Engineer: The surface in question is a patch of strands, helices and loops, including the C-terminal tail, on type III pantothenate kinase from Campylobacterales. A nanobody covers it, and numbering runs sequentially along each chain.

Target: MILCDIGNSTAKFYNNGISKVMSIKEFQKFEPKDTVYFINVNPNFKRKLKGTLFFDLAPYFEINTLYSKELGVDRIAASCAINDGIVIDAGSAITVDMVNKNIHMGGFILPGITKYVEAYKSISSVLDVGLNSQVNLDKIPLNTRDAITYGVVNSVVLLVENIAKNRKIYITGGDGQFLSQFFKNAVYDKNLVFRSMLNVIKSKGL

Starting nanobody: DVQLQASGGGSVQAGGSLRLSCVASQNIDSFYSMGWYRQVPGSQRERVALIAGDRTLYAGSVEGRFTISRDNAKNSIYLQMNNLKPEDSAVYYCRAVRSRKYWGQGTQVTVSS

Predicted starting complex, target first:
């Protein structure tokens, strides 16, 4: 059974407990040999994904939500993976969604870590210094690399903690492992969305 | 409560054809999926064919030989089995899924060489 989470920057594959990441450019050339169950937020693949070996899971997700009908399938899938807490998907965008006793209470969206870094580069070459993965968030930064890292990470962490209080935080996505280290009550799970997709396949007999 | 009645099994020589039918007691539009499964004694049931919305899926061993179809007016699904092989011999079960999984009684298919 092959699962695929198709985003704007990458396509993530899952098969028998093993996950791997494919660029969108590589995914353009990908032709499946077996059925691929997918969710997709990338509009550029509508024609490709109508192929006989692609099975769209989006119609089969059910979510009890207070959000408008425009909630993306990626946020639906991530939110359906938990019963209670905060779910963060740190991909090309950072999506943050709150679930309270199996009710999706809403959420918010931030730029992904790569997009934050690109924004600083677009301002000035002086700000194109990368991130410090060991930044100390308890001290005011004294150099440019730490100043950028502190601003980016705390923009995410403080906003999330403002709504999380003591709730458990579930983090997935390519930048999720990096961000998880800055939360007191967080669990990183790279396969969180895939577990949600597997639950839908099982419960709907797909 | 949902009842599924499968029929159409029998004995046939290799290369022959059979058509299985499954009639549901309720409107089949209410199910997320319906399908055909088969079981050889001592093994687990394996999926042969599935129909869900406008999509169909087949096991690799039967693709090109078997065709699942549905008739909403008759609350039925069918499995057309062509070019049958001895390894297709099994008990065939109809399944429907909604709030739970519903199984029909099996129908025996026996393919002799």
């Amino acid at each position: 059974m092959i699962l695929c989470d198709i985003g704007n920057s990458t396509a993530k594959f899952y098969n028998n407990g093993i996950s791997k990441v494919m660029s969108i450019k590589e995914f353009q050339k990908f032709e499946p040999k077996d059925t691929v169950y997918f969710i997709n937020v990338n509009p550029n693949f509508k024609r490709k994904l109508k192929g006989t070996l692609f099975f769209d899971l989006a119609p089969y997700f059910e979510i009890n939500t207070l959000y408008s009908k425009e909630l993306g399938v990626d946020r639906i899938a991530a939110s359906c993976a938990i019963n209670d807490g905060i779910v963060i998907d740190a991909g090309s965008a950072i999506t943050v969604d709150m679930v309270n006793k199996n009710i999706h209470m809403g959420g918010f969206i931030l730029p992904g870590i790569t997009k934050y870094v690109e924004a600083y580069k677009s301002i000035s070459s002086v700000l194109d210094v990368g991130l410090n993965s060991q930044v100390n968030l308890d001290k005011i930064p004294l150099n440019t690399r730490d100043a950028i890292t502190y601003g980016v990470v705390n923009s995410v962490v403080l906003l999330v903690e403002n709504i999380a209080k003591n709730r458990k935080i579930y983090i997935t996505g390519g930048d999720g492992q990096f961000l998880s280290q800055f939360f007191k009550n967080a669990v990183y799970d790279k396969n969180l969305v895939f577990r949600s997709m597997l639950n839908v396949i099982k419960s709907k007999g797909l | 409560d949902v009842q599924l009645q499968a029929s159409g099994g029998g004995s046939v020589q290799a290369g022959g054809s059979l058509r299985l039918s499954c009639v549901a007691s309720q409107n089949i539009d209410s199910f997320y999926s319906m399908g055909w499964y088969r079981q050889v004694p001592g093994s687990q049931r394996e999926r042969v064919a599935l129909i869900a919305g406008d999509r169909t899926l087949y096991a690799g061993s039967v693709e090109g030989r078997f065709t699942i179809s549905r008739d909403n007016a008759k609350n039925s699904i069918y499995l057309q089995m062509n070019n049958l092989k001895p390894e297709d011999s099994a008990v065939y079960y109809c399944r429907a899924v909604r709030s739970r999984k519903y199984w029909g009684q099996g129908t025996q298919v026996t393919v002799s060489s």

Analyst: The structures and effects we discuss are computed predictions, plausible but unconfirmed by measurement. Initially, binder Y32, S33, L50, R95 and V97 surround the target's tail, K204 to L206. Binder R55 and L57 lie against target F55, while framework R47 hydrogen-bonds to target Y37 and the L206 backbone.

Engineer: What do Y32->F in CDR1 and V97->L in CDR3 do?

Analyst: Predicted binding is much weaker. Y32 hydrogen-bonds to target E62 and K204, and V97 rests against K204 and G205, whereas the mutant cannot be placed reliably. Either the missing hydroxyl or the bulkier leucine could be responsible.

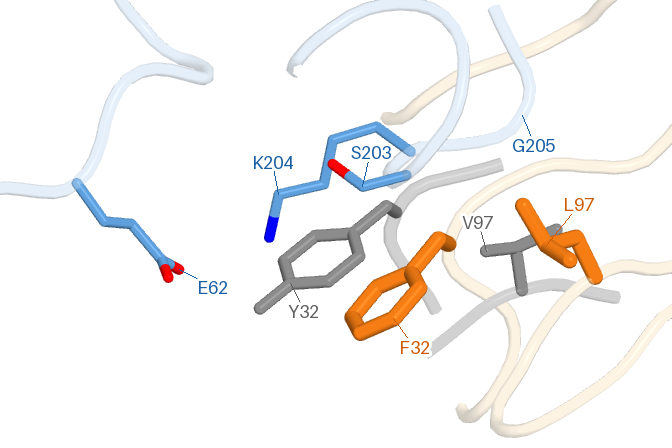
Y32->F and V97->L near target E62, K204 and G205, with old side chains gray, new ones orange and target residues blue. The close-ups each come from a single predicted structure, whose polar contacts are dashed; some don't hold up in repeat predictions, and the text doesn't count them.

Engineer: And R55->Q in CDR2 with S99->N in CDR3?

Analyst: The pair is predicted to be beneficial, giving the best design so far. Arginine hydrogen-bonds to the target backbone at G51, T52 and F54. Glutamine bonds to the D56 backbone instead and stays against F55. Binder position 99 makes no lasting contact either way, so Q55 is the likelier cause, though it isn't isolated.

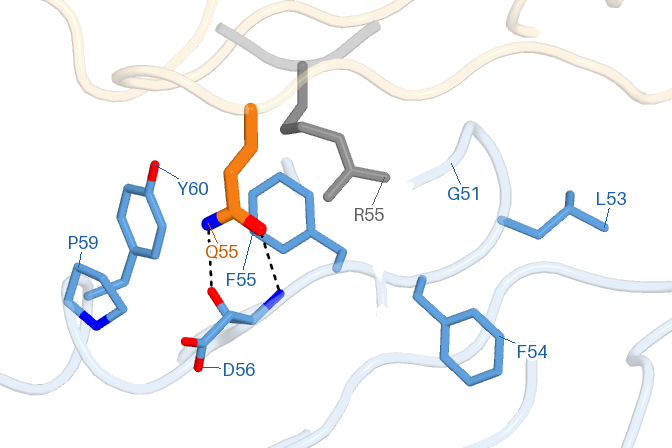
R55->Q beside target G51, F54, F55 and D56.

Engineer: Building on that, what about S33->T in CDR1 and L57->Y in CDR2?

Analyst: They are predicted to be strongly deleterious. S33 hydrogen-bonds to the backbone of target K204 and G205, and L57 covers target T35, Y37 and F55. With both enlarged, no convincing arrangement emerges, perhaps through crowding.

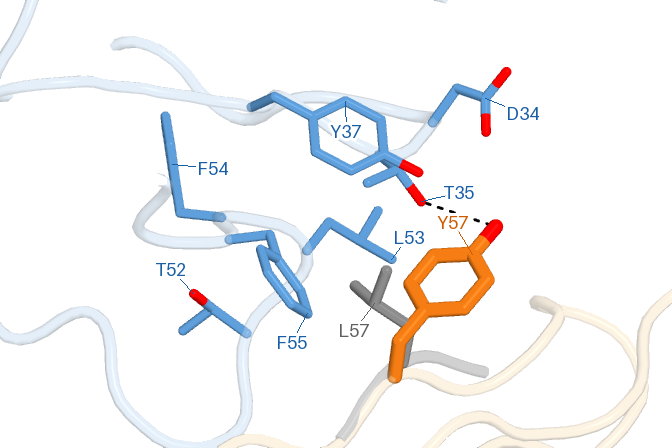
L57->Y near target T35, Y37 and F55.

Engineer: How about Y32->N with T56->H in CDR2?

Analyst: Predicted binding is weaker. Asparagine still meets target K204, and histidine, like threonine, only grazes target T52. Binder Y58 gains a backbone hydrogen bond to T52, but binder V97 loses contact with K204, which may loosen the hold on the tail.

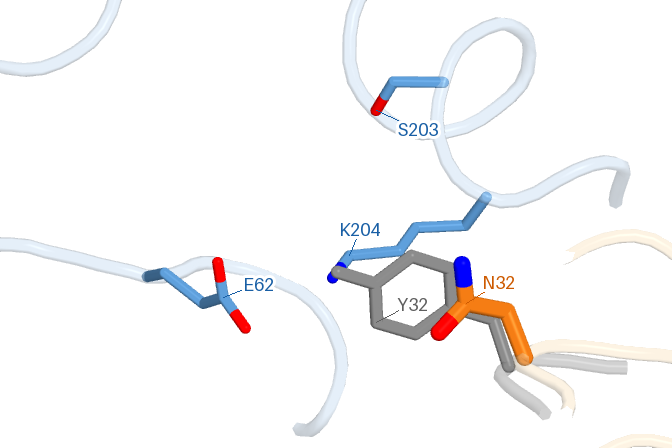
Y32->N beside target E62, S203 and K204.

Engineer: What happens with Y58->R in CDR2 and R95->M in CDR3?

Analyst: This mutant also has weaker predicted binding. Position 58 remains marginal, near target L53. Methionine cannot reproduce arginine's hydrogen bond to the target G205 backbone, a possible cost despite new packing between binder Q55 and target K50.

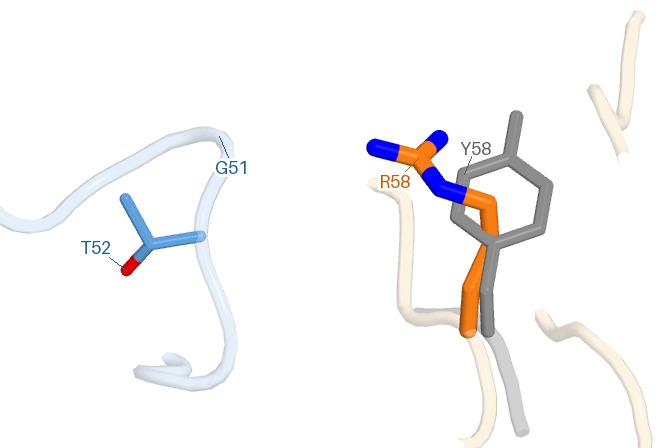
Y58->R near target G51 and T52.

Engineer: And S33->Q with Y58->F?

Analyst: The combination is predicted to be deleterious. Glutamine keeps serine's bond to target K204 but drops the one to G205. F58 gains packing and a backbone bond at target T52, yet binder L50, A52 and V97 lose their packing against L206, Y60 and K204, respectively. The longer glutamine may disturb the fit.

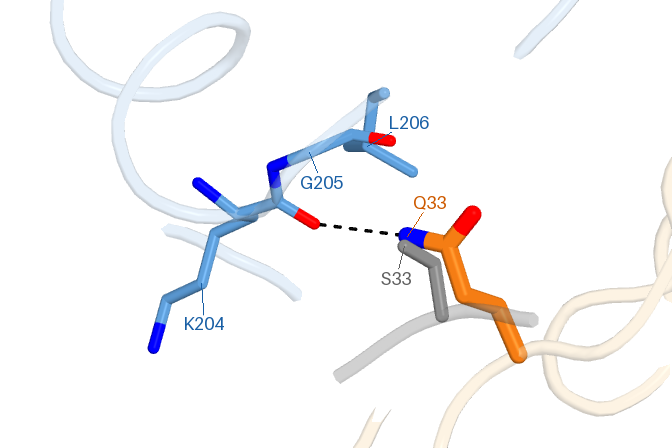
S33->Q beside target K204, G205 and L206.

Engineer: What about A52->K and Y58->N, both in CDR2?

Analyst: Predicted binding is far weaker. A52 nestles against target F55 and Y60, its backbone bonding to Y60, while Y58 only brushes L53. The mutant has no dependable placement, plausibly because lysine overfills alanine's space.

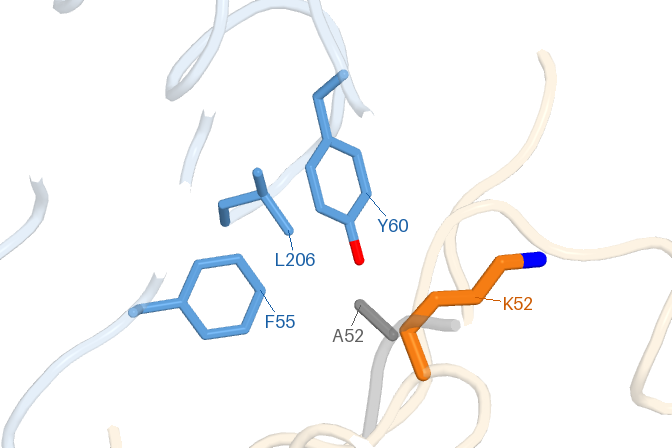
A52->K near target F55, Y60 and L206.

Engineer: How does S33->E with T56->L fare?

Analyst: It is predicted to be deleterious. Glutamate trades serine's bonds to the tail for one to target Y60, and leucine merely skims target F55. The binder shifts and picks up other contacts, but its Y32 and L50 come away from K204 and L206. The new contacts apparently fail to compensate.

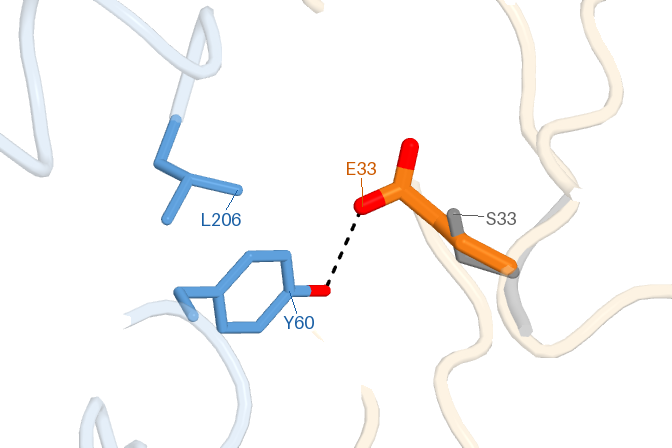
S33->E near target Y60 and L206, with the old binder laid onto the new pose.

Engineer: And Y32->D alone?

Analyst: Predicted binding is stronger, making this the best design so far. By this stage tyrosine only leans on target K204. Aspartate keeps that contact and adds a salt bridge to the positively charged lysine, which probably explains the gain.

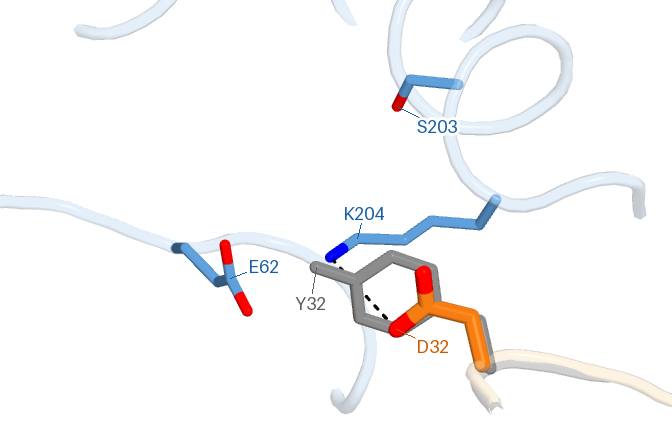
Y32->D beside target E62, S203 and K204.

Engineer: From there, what do D32->E and L50->M in CDR2 do?

Analyst: Together they are predicted to be strongly deleterious. Glutamate retains the salt bridge but no longer packs against target K204, while methionine reaches target F55 as well as L206. Binder S33 loses its bond to K204, and A52 and V97 lose packing against Y60 and K204. Charge pairing seems insufficient without a close fit.

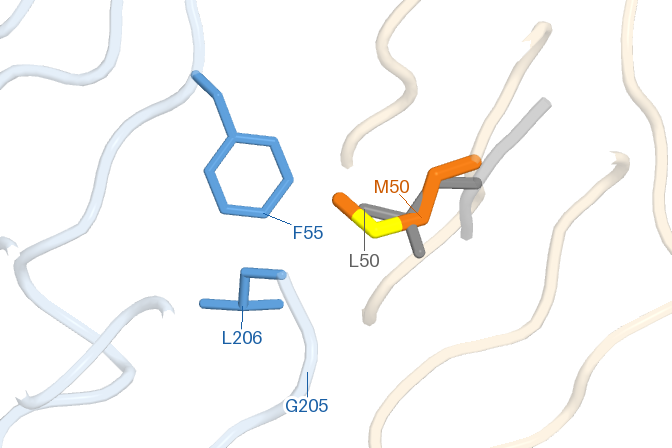
L50->M beside target F55, G205 and L206.

Engineer: What about L57->W with K101->E in CDR3?

Analyst: The pair is predicted to be beneficial, and both carry forward. Tryptophan gives up leucine's contact with target Y37, stays on T35 and F55, and adds a hydrogen bond to T35. Binder L50 now reaches F55, and Q55 bonds to target Y60, although A52 leaves F55 and R95 loses its bond to G205. Position 101 has no steady contact before or after, so tryptophan's broad ring and hydrogen bond are the likelier explanation, though an effect of the charge reversal remains possible.

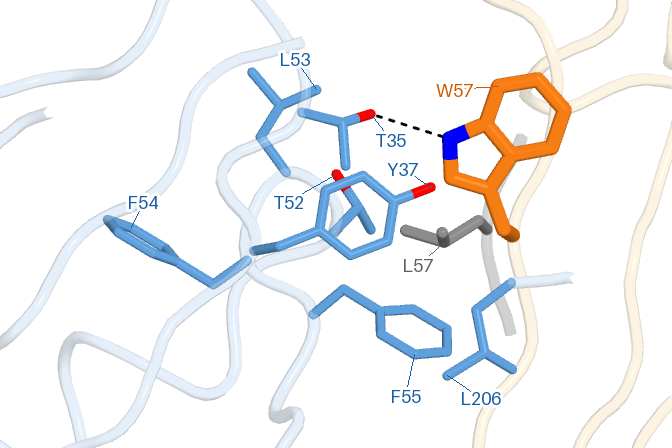
L57->W near target T35, Y37 and F55.

Engineer: And S33->F with G53->N in CDR2?

Analyst: Much weaker binding is predicted. S33 bonds to the tail's backbone and G53 lightly touches target Y60, but the mutant finds no reliable position. Phenylalanine lacks serine's hydroxyl, and either substitution could add too much bulk.

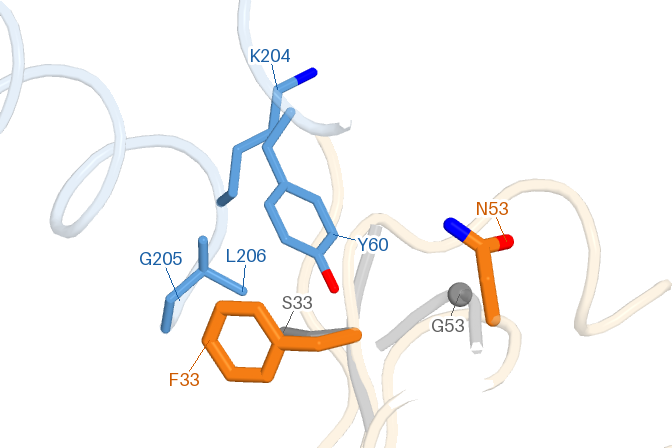
S33->F and G53->N near target Y60, K204 and G205, with the mutant laid onto the earlier design's pose.

Engineer: What does L50->W do by itself?

Analyst: It is predicted to be strongly deleterious. Leucine fits against target F55 and L206, whereas tryptophan leaves the complex without a trustworthy arrangement. This hydrophobic spot probably lacks room for so large a ring.

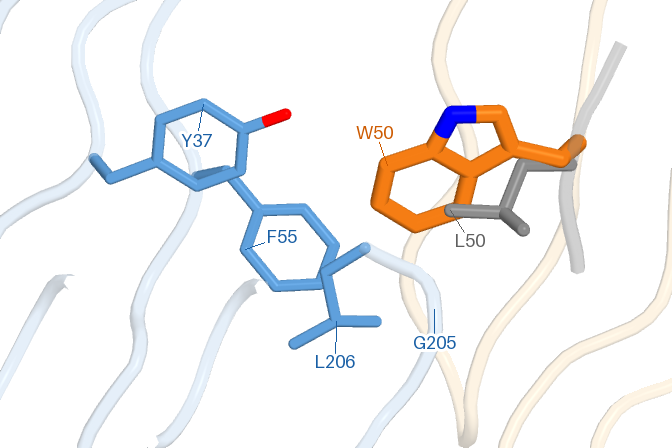
L50->W near target Y37, F55 and L206.

Engineer: How about D32->P with S33->T?

Analyst: Predicted binding is far weaker. D32 and S33 both hold target K204, and without them the binder's placement is uncertain. Proline removes the charge and constrains the loop, while threonine adds a methyl group beside the hydroxyl. Either could matter.

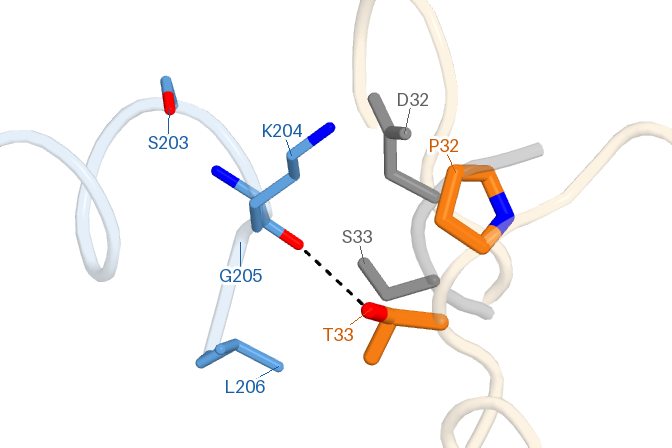
D32->P and S33->T beside target S203 to L206.

Engineer: And A52->K with Q55->E?

Analyst: The prediction is strongly deleterious. A52 and Q55 both bond to target Y60, and Q55 also bonds to the D56 backbone, but the mutant settles nowhere convincingly. Lysine may again crowd the site, and glutamate may be repelled by D56.

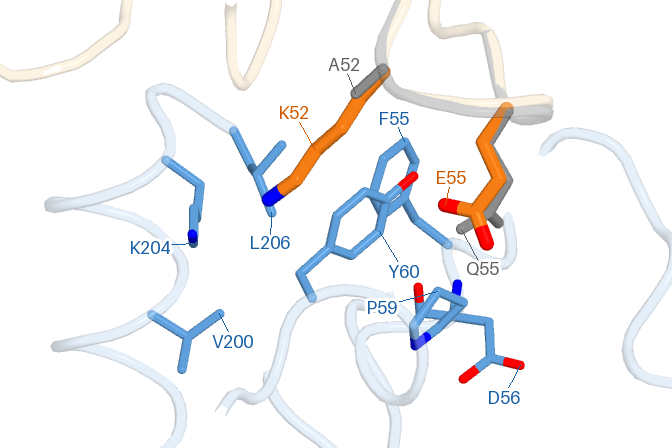
A52->K and Q55->E near target F55, D56 and Y60, with the mutant laid onto the earlier design's pose.

Engineer: What about D29->S in CDR1?

Analyst: It is predicted to be neutral and is not kept. Neither side chain makes lasting contact with the target, which fits the lack of effect.

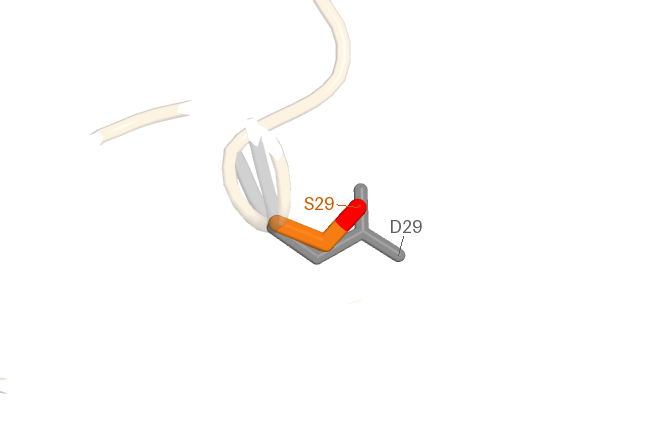
D29->S, with no target residue close enough to be drawn.

Engineer: Which design is best overall?

Analyst: The one carrying Y32->D, R55->Q, L57->W, S99->N and K101->E. Its predicted binding is much stronger than the starting design's, and its interface is modelled with confidence.

Final nanobody: DVQLQASGGGSVQAGGSLRLSCVASQNIDSFDSMGWYRQVPGSQRERVALIAGDQTWYAGSVEGRFTISRDNAKNSIYLQMNNLKPEDSAVYYCRAVRNREYWGQGTQVTVSS

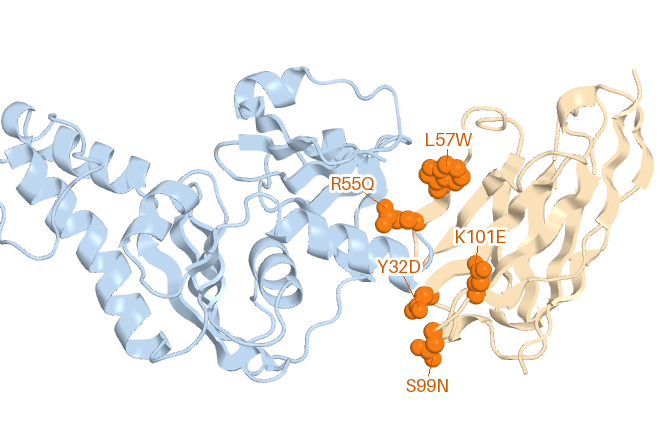
The final complex, with the target pale blue, the binder pale orange and side chains that differ from the start as orange spheres.

Engineer: So what does this target want from a binder?

Analyst: The predictions favor a close hold on its tail: aspartate at binder position 32 to pair with K204, a small serine at 33 to bond to the backbone, valine at 97 for packing, and arginine at 47 to link target L206 and Y37. Around target F55 and Y60, they favor a medium-sized leucine at 50, a small alanine at 52, a neutral, hydrogen-bonding glutamine at 55, and tryptophan at 57, which also reaches T35.

They argue against tryptophan at 50. Larger residues at 33, lysine at 52, glutamate at 55, and glutamate or proline at 32 also look unfavorable, although each appears only alongside another substitution.